Researcher: The target is a DUF2493 domain-containing protein from Hymenobacter: MKLAVIGSRQAATEAHYQQLARELDALAAARPITLIISGGAVGPDTHCVRYAKARGIPIQIHHPDYQSHGRAAPLVRNQLIINEAEACFALWDGVSKGTGHALRLARKRGLHLIIVVPLP

The starting nanobody is: QWQLVESGGGLVQAGGSLRLSCTASGFISDILFMGWYRQTAGNEREWVALIDSIDETFYADSVKGRFTISRDNAKNTVYLQMNSLKPEDTAVYYCTALIRRGGRGSSAEYWGQGTPVTVSS

Computed backbone of the complex, before any changes:
């Protein structure tokens, strides 16, 4: 499955990486991950790149294009991520707006698997 | 072929209103977003407003409360209602759209030719 990985920027510690890695290993055991799709931000977006490299999973990164879209660039980037994904995994504090927006897009798109793991 | 056609620009006095429209023509499944950008001579294009695939709207701080973006999905048309116009709103206004292609995660971004807006003091 093509998996979008999103989450709160503050989920940037080594402990958060290990948590993300355990969750993604469990997902992969049930349904093979064929592509990881990242937004290139700090936190889960960066952690999933490290995870993908460690597991030999292809990675695609959609960086915000501030030159073309200015302050709207993160909003546009979220559309690109969700348009490609079949499933979505979020490590989310429940309040960060960028992750919340991406989750609403994922639900409207009808992704067949959406997993939200809260931060402590 | 995808085309974006803007209309509604013109000359207006400060405090006045204009309504811009932008129609995406072509053979389309899904529009992922449509938006408005503007550019003054010698400056970079700046974002004004965006409406996404779930009809959530977003605005640059400089236009909040004065500008409203809306969409008619049946016509693939986006509108920008511009109220309480200021001389600083003088620019060429460009429409953009992000379009899903083929339903396989591919997409393409399109830009209109622009419609000039002049706000006189």
């Amino acid at each position: 499955m093509k998996l979008a990985v999103i989450g709160s920027r503050q989920a940037a510690t080594e402990a958060h990486y290990q948590q993300l890695a355990r969750e993604l290993d469990a997902l992969a055991a049930a349904r093979p991950i064929t592509l990881i799709i990242s937004g290139g931000a700090v936190g889960p977006d960066t952690h999933c790149v490290r995870y993908a490299k460690a597991r030999g999973i292809p990675i695609q990164i959609h960086h915000p294009d501030y030159q073309s879209h200015g302050r709207a660039a993160p909003l546009v980037r979220n559309q690109l991520i969700i348009n490609e994904a079949e499933a979505c995994f979020a490590l989310w504090d429940g309040v960060s707006k960028g992750t919340g927006h991406a989750l609403r897009l994922a639900r409207k798109r009808g992704l067949h698997l959406i997993i939200v793991v809260p931060l402590p | 072929q995808w085309q974006l056609v803007e209309s509604g620009g013109g000359l207006v006095q400060a405090g006045g209103s204009l309504r811009l429209s932008c129609t995406a023509s072509g053979f389309i499944s899904d529009i992922l977003f449509m938006g408005w950008y503007r550019q003054t001579a010698g400056n970079e294009r700046e974002w004004v407003a965006l409406i996404d695939s779930i009809d959530e709207t977003f605005y640059a701080d400089s236009v909040k409360g004065r500008f409203t973006i809306s969409r008619d999905n049946a016509k693939n048309t986006v509108y920008l209602q511009m109220n309480s116009l200021k001389p600083e709103d003088t620019a060429v206004y460009y429409c953009t759209a992000l379009i899903r292609r083929g339903g396989r995660g591919s997409s393409a971004e399109y830009w209109g030719q622009g419609t000039p807006v002049t706000v006189s003091s």

How does it sit, numbering each chain sequentially?

Modeller: All structures and binding effects here are predictions, not experimental findings. The nanobody lies against a mostly helical surface. In CDR2, Asp52 hydrogen-bonds to target His101, Ile54 rests on target Arg104, Leu105 and Lys108, and Glu56 forms a salt bridge with that arginine. CDR1 and CDR3 both reach target Asn83, while the framework meets target His69, Arg71 and Ala72.

Researcher: Tell me what L32Y with D52Y does to affinity.

Modeller: Lowers it sharply, by prediction. Leu32 in CDR1 originally touches target Asn83, and Asp52 bonds to target His101, but the mutant cannot be placed reliably. Two added rings may crowd the interface, though neither can be blamed individually.

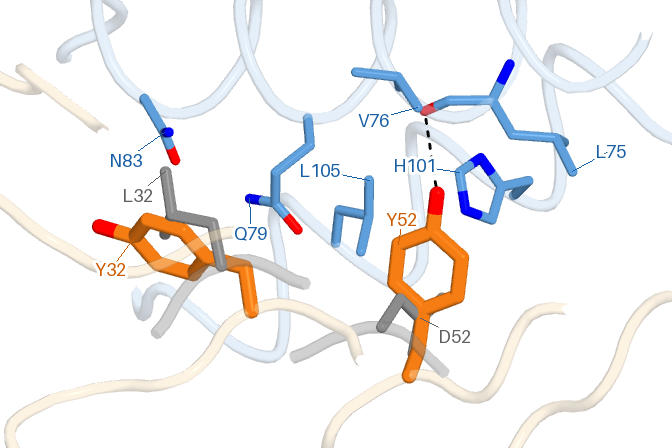
L32Y and D52Y, with old side chains gray, new ones orange, and target Leu75, Val76, Gln79, Asn83, His101 and Leu105 blue. Here and below, any dashes link polar atoms that lie close in one sampled model; some don't hold up in repeat predictions, and the text doesn't count them.

Researcher: Is S106Y an upgrade?

Modeller: No, more of a predicted sidegrade. Ser106 in CDR3 only grazes target Asn83. The tyrosine bonds to it through its backbone, and binder Arg104 gains contact with target Glu84, without evident benefit. The starting design remains the parent sequence.

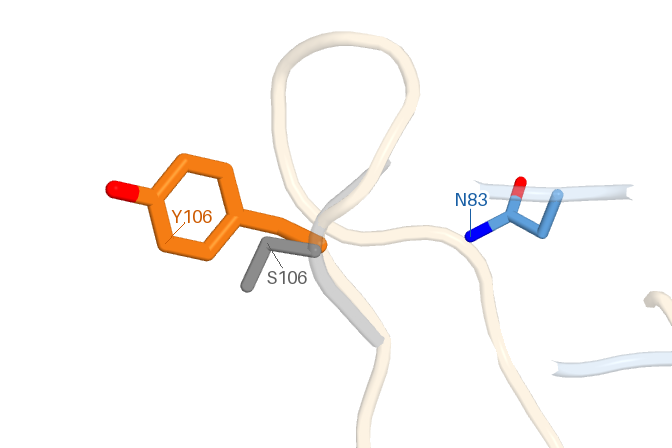
S106Y beside target Asn83.

Researcher: Estimate whether L98D improves, impairs, or maintains binding.

Modeller: Likely impairs it severely. Leu98 in CDR3 lies against target Leu80, and with aspartate no dependable binding arrangement emerges. Burying a charge against a hydrophobic partner is probably costly.

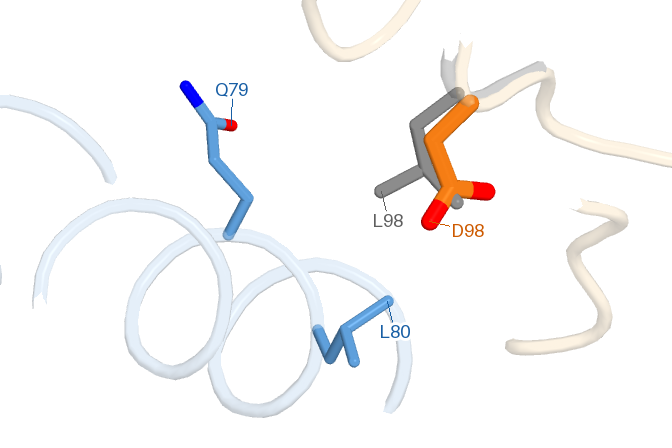
L98D with target Gln79 and Leu80.

Researcher: What does F33I do to affinity?

Modeller: Raises the predicted affinity. Phe33 in CDR1 contacts target Val76; isoleucine keeps that contact and adds target Gln79. The smaller, branched side chain may fit this helix more closely. F33I enters the parent sequence.

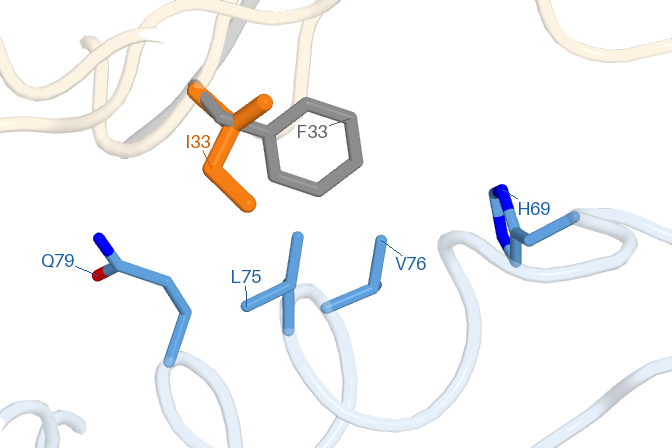
F33I with target His69, Leu75, Val76 and Gln79.

Researcher: Is D52R with G105R an upgrade?

Modeller: No, a large computed downgrade. In the parent sequence, Asp52 bonds to target His101, and Gly105 in CDR3 pairs backbone to backbone with target Asn83. The mutant's placement is uncertain. Arg52 might be unwelcome near the target's basic residues, but this step cannot separate the mutations.

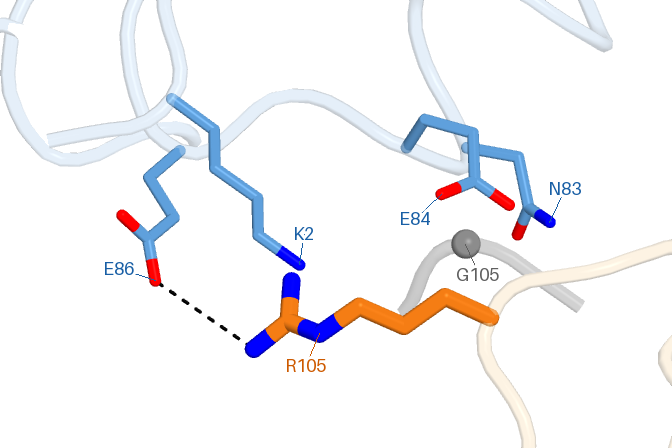
G105R with target Lys2, Asn83, Glu84 and Glu86.

Researcher: Estimate how S53K affects binding.

Modeller: It is expected to impair it greatly. Ser53 in CDR2 hydrogen-bonds to target Gln79, whereas lysine leaves no trustworthy complex. A long, positive side chain may fit poorly so near target Arg109.

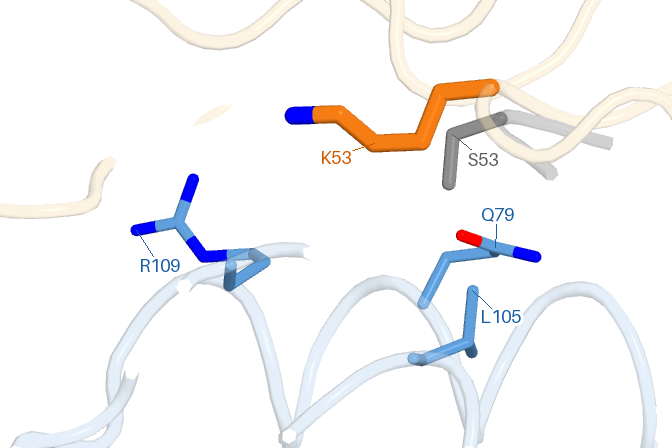
S53K with target Gln79, Leu105 and Arg109.

Researcher: Tell me what D52Y with G105N does to affinity.

Modeller: Leaves it about unchanged in the model. Tyr52 trades aspartate's hydrogen bond with target His101 for one to the Leu75 backbone, and lies against target Leu75, His101 and Leu105. Asn105 keeps a backbone bond to target Asn83 and also engages Glu84. Other contacts appear, but binder Ser53 loses target Gln79, so gains and losses may cancel. Tyrosine can therefore fit at 52 in this context, though neither mutation is kept.

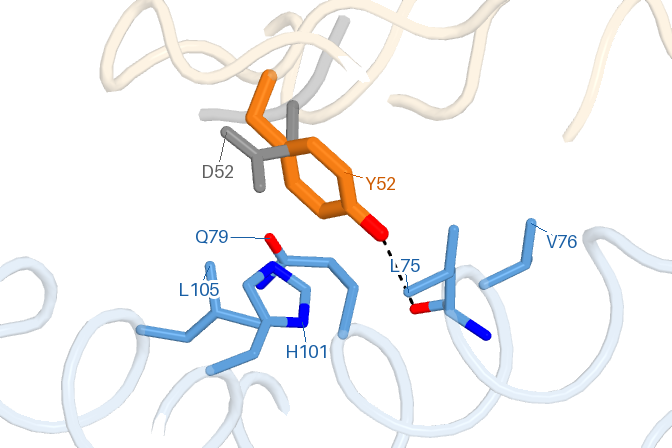
D52Y with target Leu75, Val76, Gln79, His101 and Leu105.

Researcher: Is D30E an upgrade?

Modeller: Yes, a predicted upgrade, and it joins the parent sequence. Neither aspartate nor the longer glutamate at this CDR1 position holds a consistent target contact at this step, so the contacts do not explain the gain.

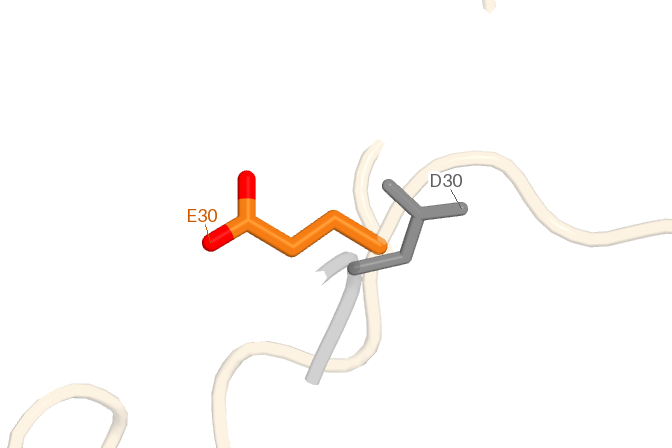
D30E, with no target residue near enough to draw.

Researcher: Would F58A with E109T improve, impair, or maintain binding?

Modeller: Improve it, the model suggests. Phe58 in CDR2 touches target Leu75, while alanine meets Ala72 instead. In CDR3, Thr109 gives up glutamate's hydrogen bond to target His69. Binder Tyr37 now bonds to the backbone of target Ser68, Trp47 reaches target His69, and the Leu32 backbone bonds to target Gln79. Smaller side chains may let the nanobody settle differently. Both mutations carry forward, with the credit undivided.

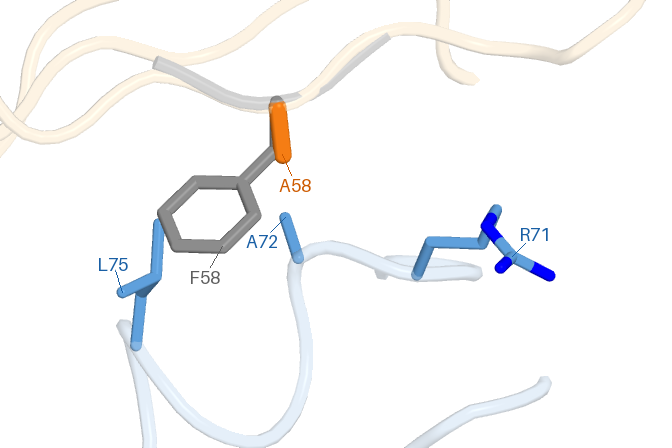
F58A with target Arg71, Ala72 and Leu75, the old binder overlaid on the new pose.

Researcher: What does S107F do to affinity?

Modeller: Lowers the computed affinity substantially. Ser107 in CDR3 only brushes target Leu80 and Asn83. Phenylalanine settles onto Leu80, but binder Arg100, Gly105 and Ser106 all lose hydrogen bonds to target Asn83. The ring seems to win its contact by displacing the loop.

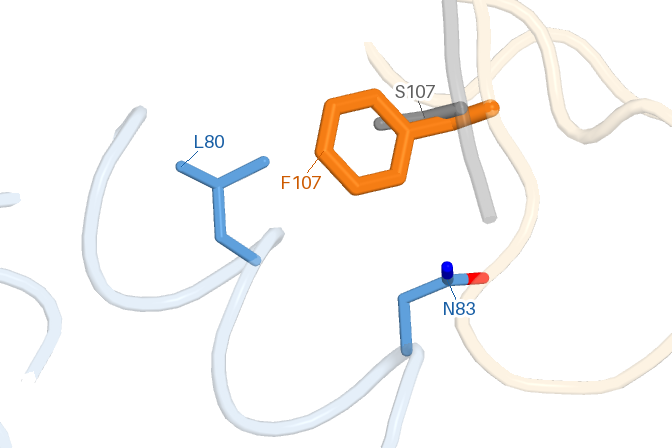
S107F with target Leu80 and Asn83.

Researcher: Is S106G an upgrade?

Modeller: No, a sidegrade by prediction, so serine stays. Both residues bond to target Asn83 through the binder's backbone, which probably explains why the side chain matters little, as with tyrosine earlier.

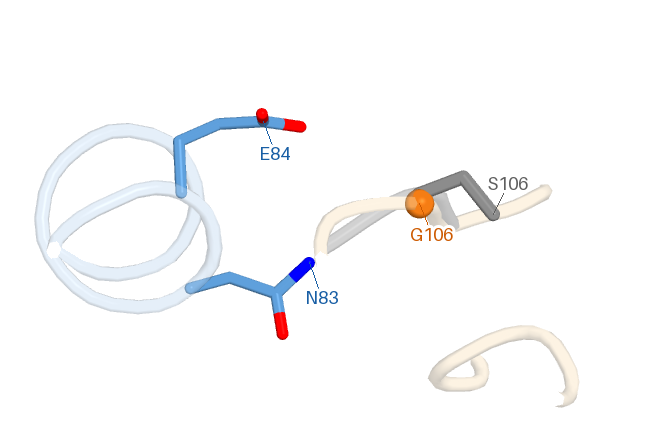
S106G with target Asn83 and Glu84.

Researcher: Estimate the effect of I54W on binding.

Modeller: A large impairment is expected. Ile54 nestles among target His101, Arg104, Leu105 and Lys108; tryptophan retains only Lys108. Binder Asp52 also loses its bond to target Gln79, and Arg100 its bond to target Asn83. The indole is probably too bulky for this niche.

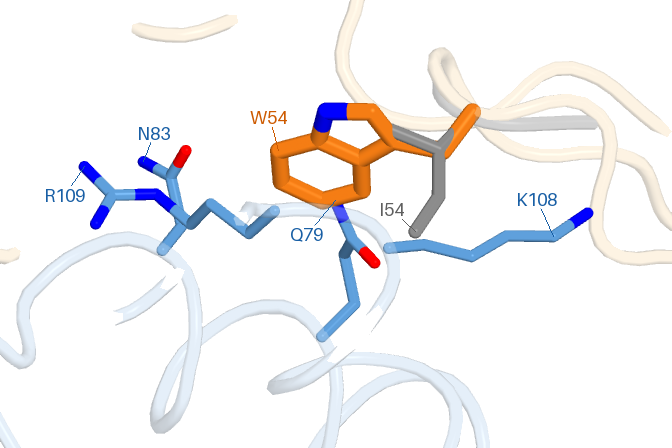
I54W with target Gln79, Asn83, Lys108 and Arg109, the old binder overlaid on the new pose.

Researcher: Tell me what S53N with T57I does to affinity.

Modeller: Raises it in the model, and both enter the parent sequence. Asn53 preserves the hydrogen bond to target Gln79 but loses a backbone bond to target Lys108. Position 57, also in CDR2, hardly meets target Leu75 either way. Binder Arg71 is no longer close to target Lys108, which may ease repulsion, but neither mutation can be credited alone.

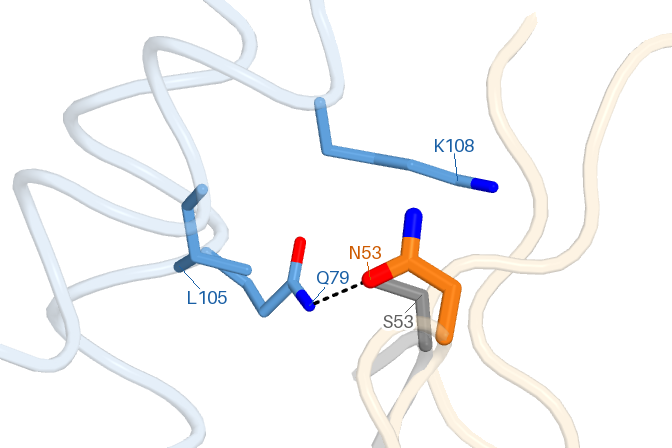
S53N with target Gln79, Leu105 and Lys108.

Researcher: Is I54M with S107R an upgrade?

Modeller: No, a predicted downgrade. Methionine keeps isoleucine's contacts except target His101. Arg107 rests on target Leu80, which serine only skims, and binder Asn53 gains target Lys108. A looser fit at 54 or extra bulk at 107 could be responsible; both would agree with earlier steps.

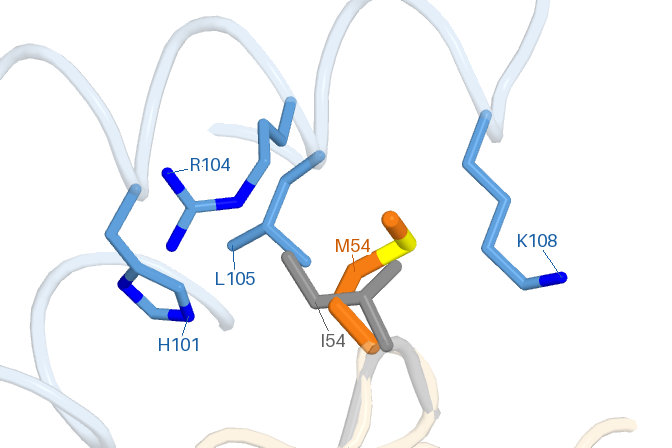
I54M with target His101, Arg104, Leu105 and Lys108.

Researcher: Estimate whether L32D with E56Q improves, impairs, or maintains binding.

Modeller: Likely impairs it, according to the model. Asp32 replaces leucine's packing against target Asn83 with a hydrogen bond, and touches target Gln79 without the former backbone bond. Gln56 still meets target Leu75 and His101 but, being neutral, loses the salt bridge to target Arg104. Binder Asp52 and Asn53 also lose their bonds to Gln79. Either mutation could account for the decline.

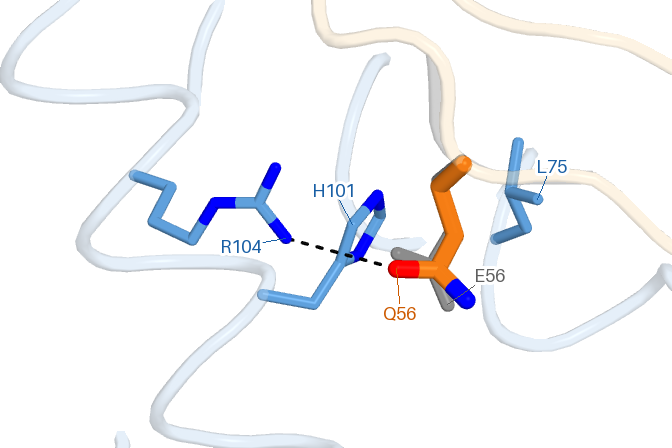
E56Q with target Leu75, His101 and Arg104.

Researcher: Which design comes out best overall?

Modeller: The one carrying D30E, F33I, S53N, T57I, F58A and E109T, predicted to bind far better than the start, with a confidently modelled interface: QWQLVESGGGLVQAGGSLRLSCTASGFISEILIMGWYRQTAGNEREWVALIDNIDEIAYADSVKGRFTISRDNAKNTVYLQMNSLKPEDTAVYYCTALIRRGGRGSSATYWGQGTPVTVSS

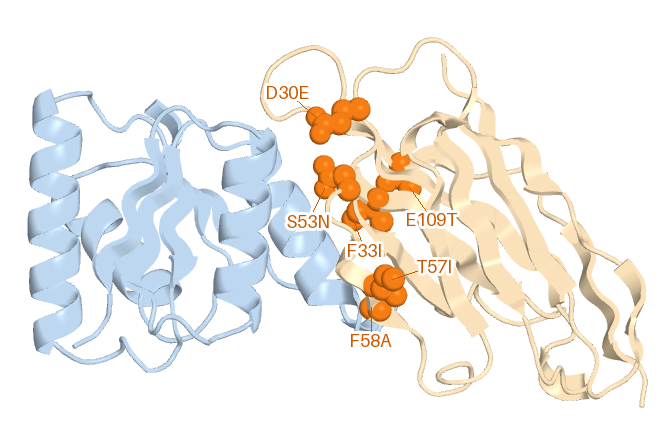
The whole final complex, target pale blue and binder pale orange, with side chains that differ from the start as orange spheres.

Researcher: What does this target want from a binder?

Modeller: The predictions favor medium-sized hydrophobic side chains against its helices: Ile33 on target Leu75, Val76 and Gln79, and Ile54 among target His101, Arg104, Leu105 and Lys108. They also favor leucine over aspartate at binder position 98, and the smaller Ala58 and Thr109 as a pair, with Trp47 covering target His69 through Ala72.

Hydrogen bonds center on target Gln79, served by Asp52, Asn53 and the Leu32 backbone, and target Asn83, served by Arg100 and the backbones of Gly105 and Ser106. In the final model, binder Glu30, Glu56 and Asp61 form salt bridges with target Arg109, Arg104 and Arg71 respectively, and binder Arg104 pairs with target Glu86, though no step isolates the value of these bridges.

The predictions disfavor lysine at binder position 53, tryptophan at 54 and phenylalanine at 107. They favor a close fit that preserves the bonds to target Gln79 and Asn83 over added bulk.